Engineer: The target is a bacterial ribosome-associated protein of the HPF/RaiA family: MKIQINTDKNIQGTEKLEAYATEKINKSLTRFSDNITRIEVHLSDQNADKSGKDDIQCKLEARLKKLQPITVIGRNSAKEKALNDAVNKMKAALDTAVGKQREKS

The starting binder is a nanobody, numbered sequentially along its chain: QVQLVESGGGLVQSGDSLRLSCTASGRPVRLNFMGWYRQAPGKRRELVADITYGGGTAYADSVKGRFTISRDNTKDTVYLQMNSLKPEDTAVYYCNAYSFSTKETYWGKGTQVTVSS

In silico complex, binder last:
Amino acid sequence: MKIQINTDKNIQGTEKLEAYATEKINKSLTRFSDNITRIEVHLSDQNADKSGKDDIQCKLEARLKKLQPITVIGRNSAKEKALNDAVNKMKAALDTAVGKQREKS
Amino acid sequence: QVQLVESGGGLVQSGDSLRLSCTASGRPVRLNFMGWYRQAPGKRRELVADITYGGGTAYADSVKGRFTISRDNTKDTVYLQMNSLKPEDTAVYYCNAYSFSTKETYWGKGTQVTVSS
Repeated sequence: MKIQINTDKNIQGTEKLEAYATEKINKSLTRFSDNITRIEVHLSDQNADKSGKDDIQCKLEARLKKLQPITVIGRNSAKEKALNDAVNKMKAALDTAVGKQREKS
Repeated sequence: QVQLVESGGGLVQSGDSLRLSCTASGRPVRLNFMGWYRQAPGKRRELVADITYGGGTAYADSVKGRFTISRDNTKDTVYLQMNSLKPEDTAVYYCNAYSFSTKETYWGKGTQVTVSS
């Protein structure tokens, strides 16, 4: 399972954030690692002019071996929480997709 | 290289419906995310709705139940069906897309939606 993380230039502290994201994704999605070829992450701040509260979007795509890709969007004012939201949504989507694949056997 | 062209905006009355369309042209790349943002005068651009290549959707709370986003991947087109429009929906609506393969975000020029009371 390969993980690629892309952050917009307006996101601060990207080294720590990328390390956190990699660890969180590996720990949270490890049970699907045989099904996943690649995880792609895009973090952006929709309030980039900094005159209001941050509006962080975390977009995740999981590319799967035998299924169509799954993508989800997490949102929060905090970077780490937006990522966590996206990872939790991806777990739920993967649980459903992989479960349905087993039932078709 | 990728161009987004919006259509379907206009002037309507409160309670009316509009359907926005946005078509991507140019370089043939997968658009992993397509969506709609809006900006009213003096306000920040805000997310309205977003849809993934696989069909996952997200909506702003202010439009849930009234707006529906959909996409046709064979035409690289995203749609926004806007029902029960309110004066506070008045804004320029921008199409947006992101491709993991190019690592680029694309924006349209926007289409005006005006809802009179």

What is the site like?

Analyst: It is a face of beta strands with adjoining loops, mixing charged, polar and hydrophobic side chains. The starting nanobody has no reliable placement on it. Every structure and outcome here comes from prediction, with nothing measured. Each variant is compared with the parent sequence, the best design up to that point.

Engineer: What happens with binder Asp50 to Glu, in CDR2?

Analyst: It ranks lower. The mutation keeps the negative charge and adds one methylene, but neither version docks convincingly, so contacts cannot explain the difference.

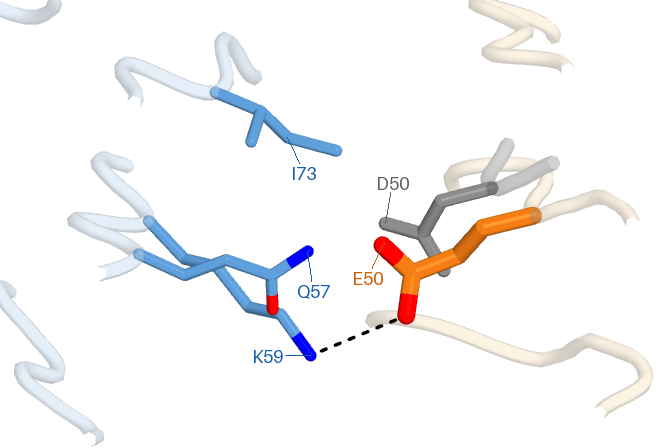
Asp50 to Glu, with the old side chain gray, the new one orange, and target Gln57, Lys59 and Ile73 blue. Here and below, any dashes link polar atoms that lie close in one sampled model; the text goes by what most predictions agree on, which may be fewer bonds.

Engineer: And Phe100 to Asn, in the binder's CDR3?

Analyst: That is predicted to destabilize the complex. A small polar amide replaces a large hydrophobic ring. Losing nonpolar surface may matter, though the placement is uncertain both before and after.

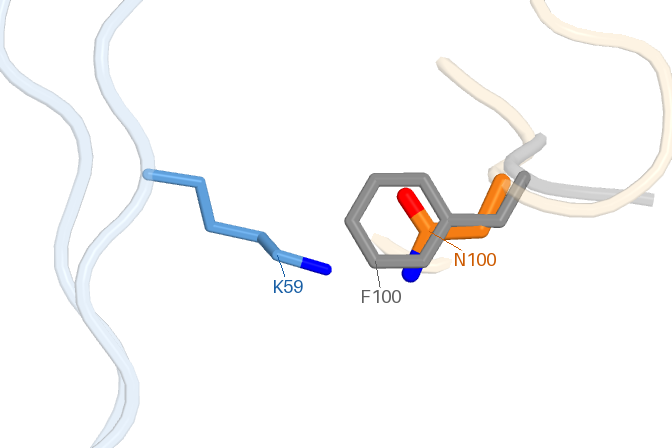
Phe100 to Asn with target Lys59, the old binder superimposed on the new pose.

Engineer: How does Tyr98 to Thr fare, in the same loop?

Analyst: The variant ranks below the parent sequence. Threonine keeps a hydroxyl but gives up the ring and most of its reach. There is no dependable pose to interpret.

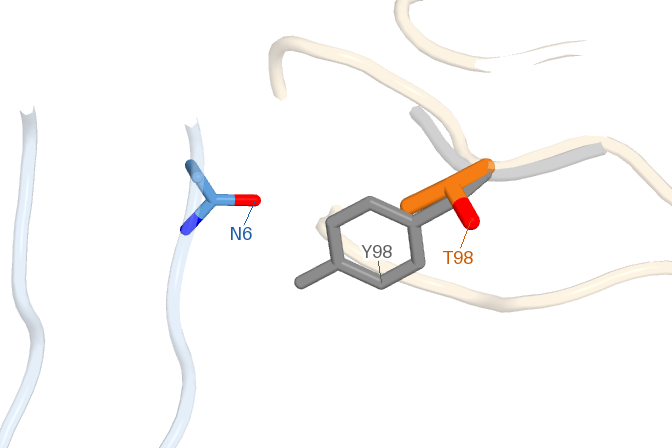
Tyr98 to Thr with target Asn6, the old binder overlaid on the new pose.

Engineer: What about Tyr98 to Trp?

Analyst: It also ranks lower, with the docking still unresolved. A smaller residue and a larger aromatic both trail tyrosine, for reasons these models do not reveal.

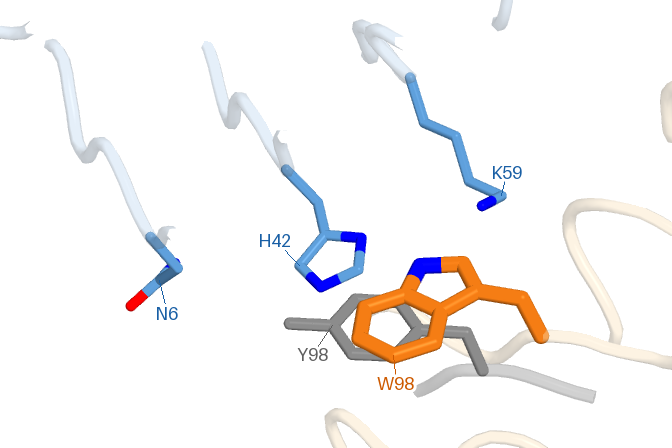
Tyr98 to Trp alongside target Asn6, His42 and Lys59.

Engineer: Suppose the binder takes Phe100 to Leu.

Analyst: The prediction is a less stable complex. Leucine is hydrophobic but branched rather than flat, so hydrophobicity alone may not suffice. Without a trustworthy pose, that is tentative.

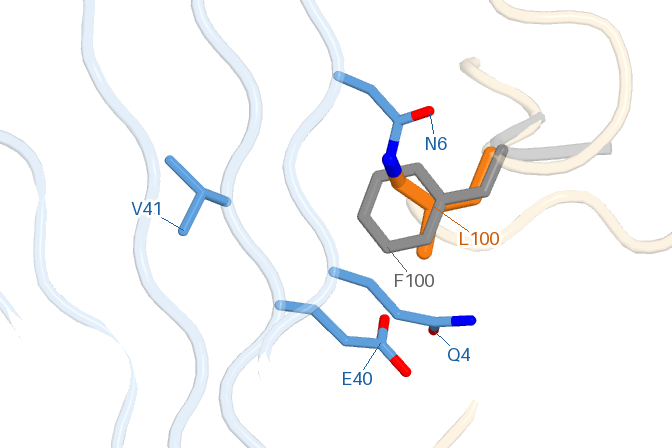
Phe100 to Leu with target Gln4, Asn6, Glu40 and Val41, the old binder fitted onto the new pose.

Engineer: What does Gly54 to Asn do in CDR2?

Analyst: It ranks higher, and the nanobody now has a well-defined pose. Binder Asn54 hydrogen-bonds to the backbone of target Pro69 and Thr71, and to the Thr71 side chain. An amide can both donate and accept hydrogen bonds, while glycine has no side chain to offer, so this plausibly anchors the loop. Asn54 joins the parent sequence.

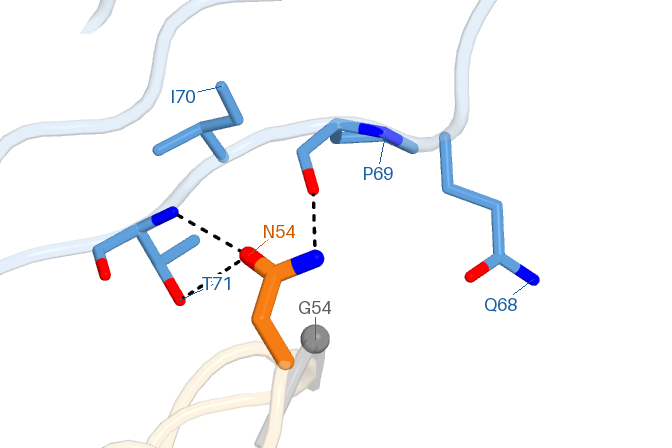
Gly54 to Asn beside target Gln68, Pro69, Ile70 and Thr71.

Engineer: On that background, how does Phe100 to Tyr do?

Analyst: It ranks lower. In the parent sequence, binder Phe100 rests against target Glu40, Val41, His42, Lys59 and Glu61. Several of these are charged, but their side chains have carbon stretches that a ring can lie on. With tyrosine the pose becomes unreliable, perhaps because the added hydroxyl lacks room or a partner.

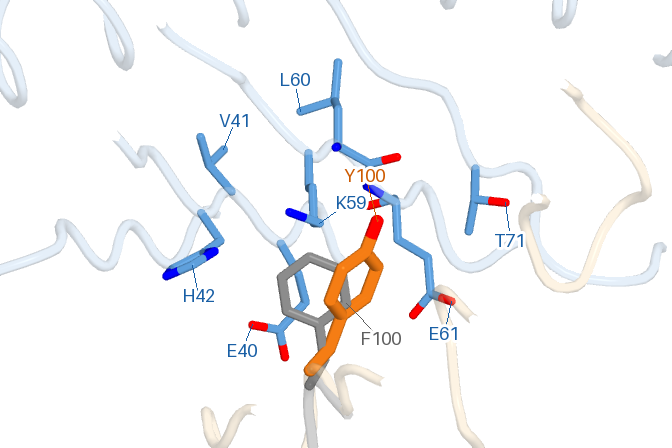
Phe100 to Tyr, overlaid on the earlier pose, with target Glu40, Val41, His42, Lys59, Leu60, Glu61 and Thr71.

Engineer: What comes of Phe33 to Ile, in CDR1?

Analyst: This is predicted to stabilize the complex greatly. Both side chains pack against target Lys59, Thr71 and Ile73, so the visible changes lie nearby. Binder Arg30 now touches target Pro69, and binder Asn32 packs against and hydrogen-bonds to Thr71, while binder Asn54 gives up its bond to that side chain. The smaller isoleucine probably lets CDR1 settle more closely. It is carried forward with Asn54.

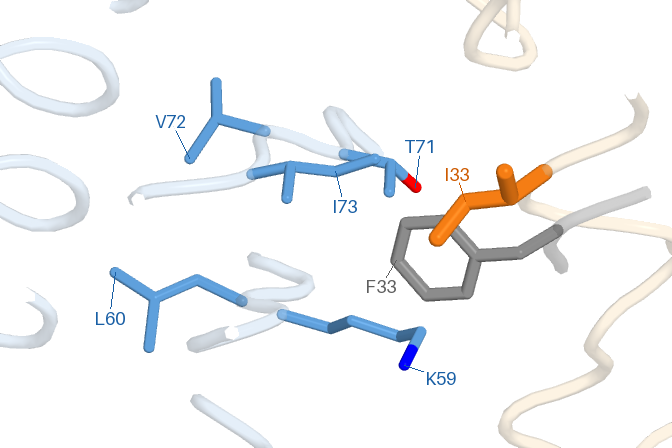
Phe33 to Ile among target Lys59, Leu60, Thr71, Val72 and Ile73.

Engineer: And Phe100 to Met?

Analyst: That ranks far lower. Binder Phe100 now covers target Leu60 as well as its earlier partners, whereas methionine keeps only Glu40, Lys59 and Glu61. Binder Tyr98 gains a hydrogen bond to target His42, but Asn54 loses its bond to the target's Pro69 backbone, and binder Lys103 loses a salt bridge with Glu40. A thin, flexible chain seems a poor substitute for the broad ring.

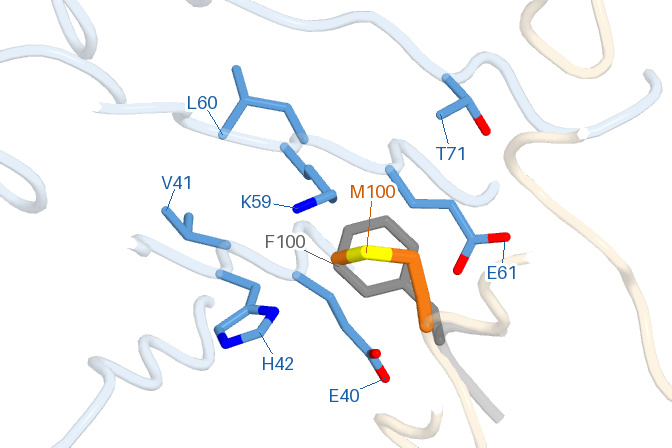
Phe100 to Met with target Glu40, Val41, His42, Lys59, Leu60, Glu61 and Thr71.

Engineer: Back in CDR2, what about Tyr53 to Asn?

Analyst: The variant ranks above the parent sequence. Tyrosine only grazes target Gln68, whereas asparagine hydrogen-bonds to Thr71 and the Pro69 backbone, taking over the latter bond from binder Asn54. Binder Arg30 also gains a salt bridge with target Glu61, though it comes near the like-charged Arg63. A short polar group appears to suit this spot better than a largely unused ring. The parent sequence now carries Ile33, Asn53 and Asn54.

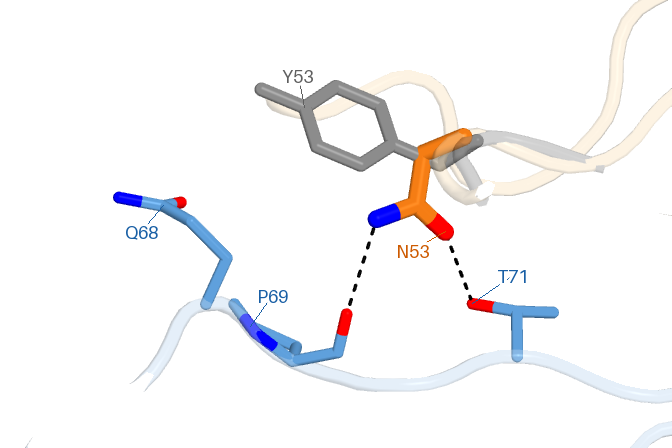
Tyr53 to Asn next to target Gln68, Pro69 and Thr71.

Engineer: With those in place, how does Phe100 to Met compare?

Analyst: It ranks lower, though less severely than before. Methionine again misses target Val41, His42 and Leu60, and binder Tyr98 again bonds to His42. This time no contacts are lost elsewhere, which may explain the milder penalty and points to the reduced packing as a cost in itself.

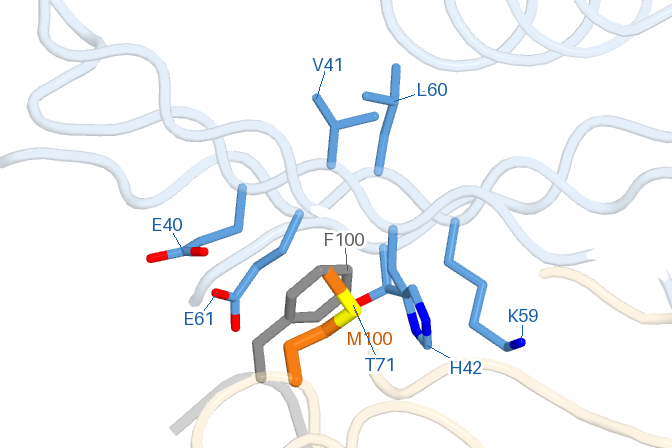
Phe100 to Met against target Glu40, Val41, His42, Lys59, Leu60, Glu61 and Thr71.

Engineer: What is the effect of Asn32 to Arg, in CDR1?

Analyst: It is predicted to destabilize the complex substantially. Binder Asn32 hydrogen-bonds to target Glu61 and Thr71 and packs against the latter. Arginine forms a salt bridge with Glu61 and touches Pro69, but leaves Thr71 and approaches the positive Arg63. Binder Asp50 picks up contact with target Ile73, while binder Arg30 moves away from Glu61 and Arg63, and Asn53 loses its Thr71 bond. The new salt bridge thus replaces an existing one, apparently at the expense of the network around Thr71.

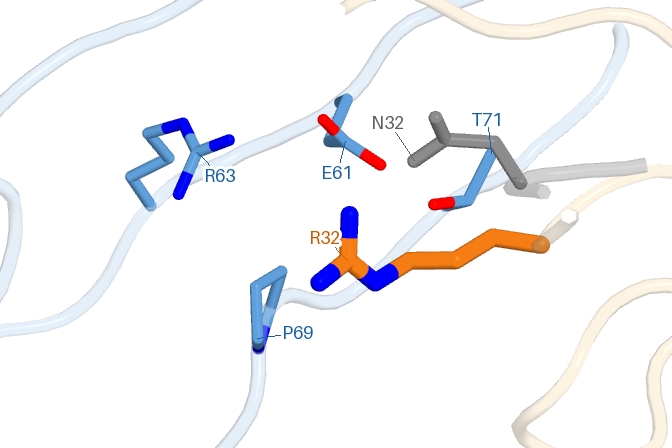
Asn32 to Arg with target Glu61, Arg63, Pro69 and Thr71.

Engineer: How about Lys103 to His, in CDR3?

Analyst: The ranking is essentially unchanged. Lysine lies against target Asn6 and forms a salt bridge with Glu40, while histidine makes just a hydrogen bond to Glu40. A polar link may be enough here, even without a full charge. The parent sequence keeps Lys103.

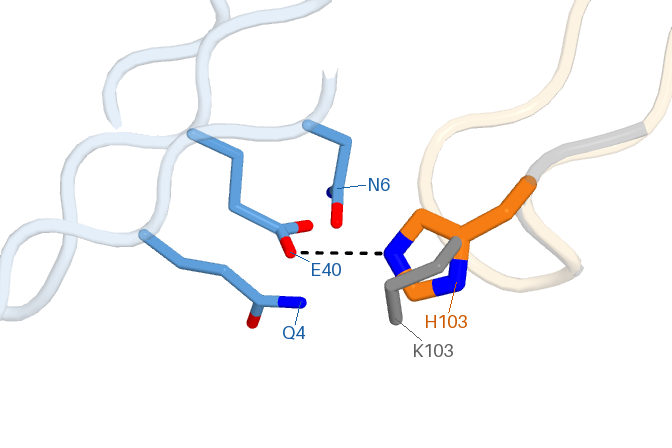
Lys103 to His near target Gln4, Asn6 and Glu40.

Engineer: What does Ile33 to Phe do at this stage?

Analyst: It ranks much lower. The ring keeps target Lys59, Thr71 and Ile73 and even adds Val72. However, binder Asn32 loses its hydrogen bond to Thr71, and Arg30 pulls away from target Glu61 and Arg63. As in the earlier comparison, bulk at position 33 seems to keep its neighbors from seating well, so touching more of the target need not help.

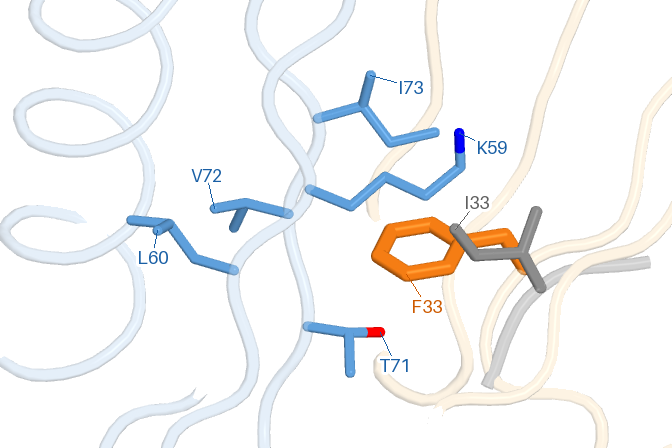
Ile33 to Phe with target Lys59, Leu60, Thr71, Val72 and Ile73.

Engineer: And Asp50 to Ser, in CDR2?

Analyst: The complex is predicted to be far less stable. Binder Asp50 forms a salt bridge with target Arg75, and with the short, neutral serine the nanobody no longer docks reliably. That suggests the charge pair helps hold it in position.

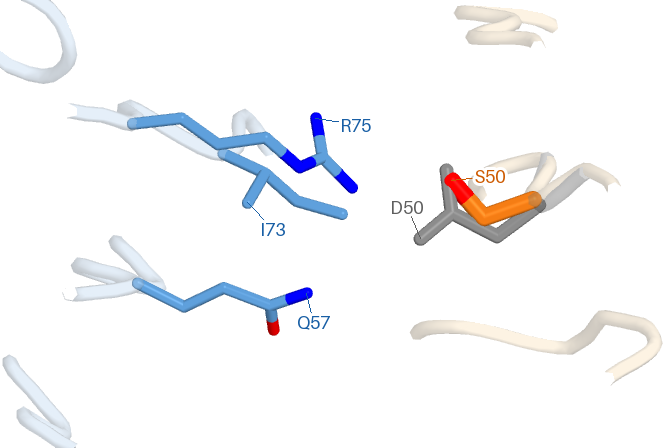
Asp50 to Ser, superimposed on the earlier pose, with target Gln57, Ile73 and Arg75.

Engineer: How does Phe100 to Leu fare in this parent sequence?

Analyst: It ranks well below it, a large drop. Phenylalanine spans the target from Glu40 to His42 and from Lys59 to Glu61, while leucine yields no credible pose. Together with asparagine, methionine and tyrosine, this suggests a need for a flat, entirely nonpolar ring.

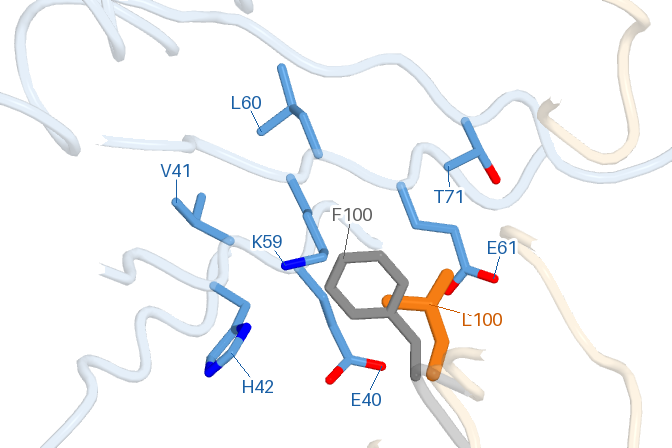
Phe100 to Leu, overlaid on the earlier pose, with target Glu40, Val41, His42, Lys59, Leu60, Glu61 and Thr71.

Engineer: What about Asn53 to Glu, in CDR2?

Analyst: The two rank about level. Glutamate keeps a hydrogen bond to target Thr71 and packs against it, and binder Asn54 recovers the bond to the Pro69 backbone that position 53 gives up. However, the new charge sits near target Glu61, binder Arg30 leaves Glu61 and Arg63, and Phe100 loses touch with target His42. Gains and losses appear to cancel, and Asn53 stays.

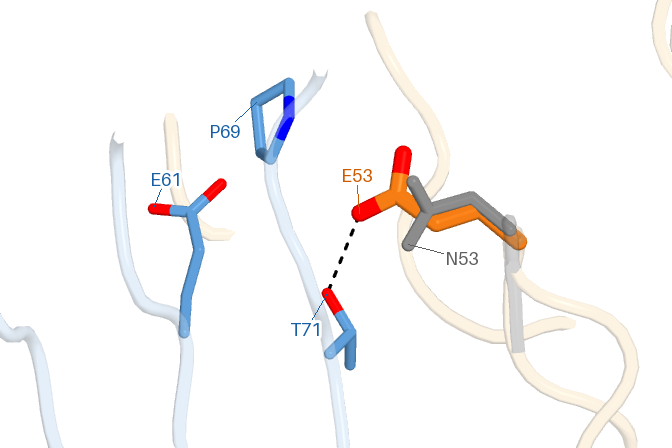
Asn53 to Glu beside target Glu61, Pro69 and Thr71.

Engineer: And Asp50 to Glu on the present background?

Analyst: It makes little difference to the ranking. Glutamate preserves the salt bridge with target Arg75 and adds packing against Ile73. The same mutation ranks lower in the starting design, so its effect depends on context. In this pose, charge seems to matter more than length. Asp50 is retained.

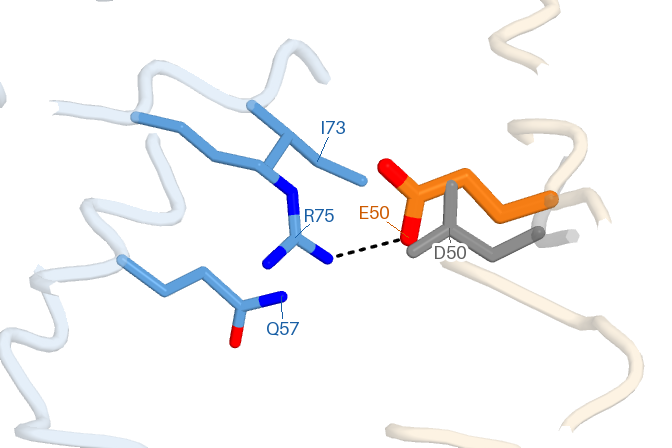
Asp50 to Glu with target Gln57, Ile73 and Arg75.

Engineer: Which design is best overall?

Analyst: The one combining Gly54 to Asn, Phe33 to Ile and Tyr53 to Asn. It ranks far above the start and has a confidently predicted interface. Its sequence is: QVQLVESGGGLVQSGDSLRLSCTASGRPVRLNIMGWYRQAPGKRRELVADITNNGGTAYADSVKGRFTISRDNTKDTVYLQMNSLKPEDTAVYYCNAYSFSTKETYWGKGTQVTVSS

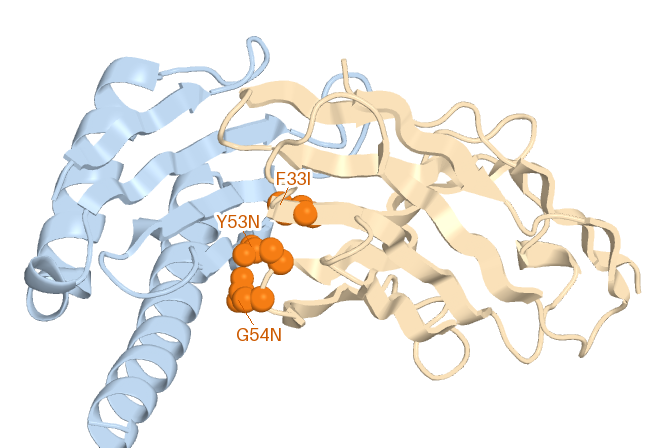
The final complex, with the target pale blue, the binder pale orange, and side chains that differ from the start as orange spheres.

Engineer: So what does this target want from a binder?

Analyst: The predictions favor phenylalanine at binder position 100, lying across the strands that carry target Glu40 to His42 and Lys59 to Glu61, with binder Tyr98 beside it on His42 and Lys59. They favor compact, hydrophobic isoleucine at 33, against target Lys59, Thr71 and Ile73. Around target Pro69 and Thr71, they favor hydrogen-bonding side chains: asparagine at 32, 53 and 54, with glutamate tolerated at 53. Position 50 calls for an acid facing target Arg75, and either lysine or histidine at 103 can engage target Glu40.

Binder Arg30 pairs with target Glu61, and framework residues Tyr37 and Arg44 meet target Gln46 and Lys50, but no variant tests those positions directly. The predictions argue against replacing Phe100 or Tyr98 with the residues tried, placing phenylalanine at 33 or arginine at 32, and removing the charge at 50.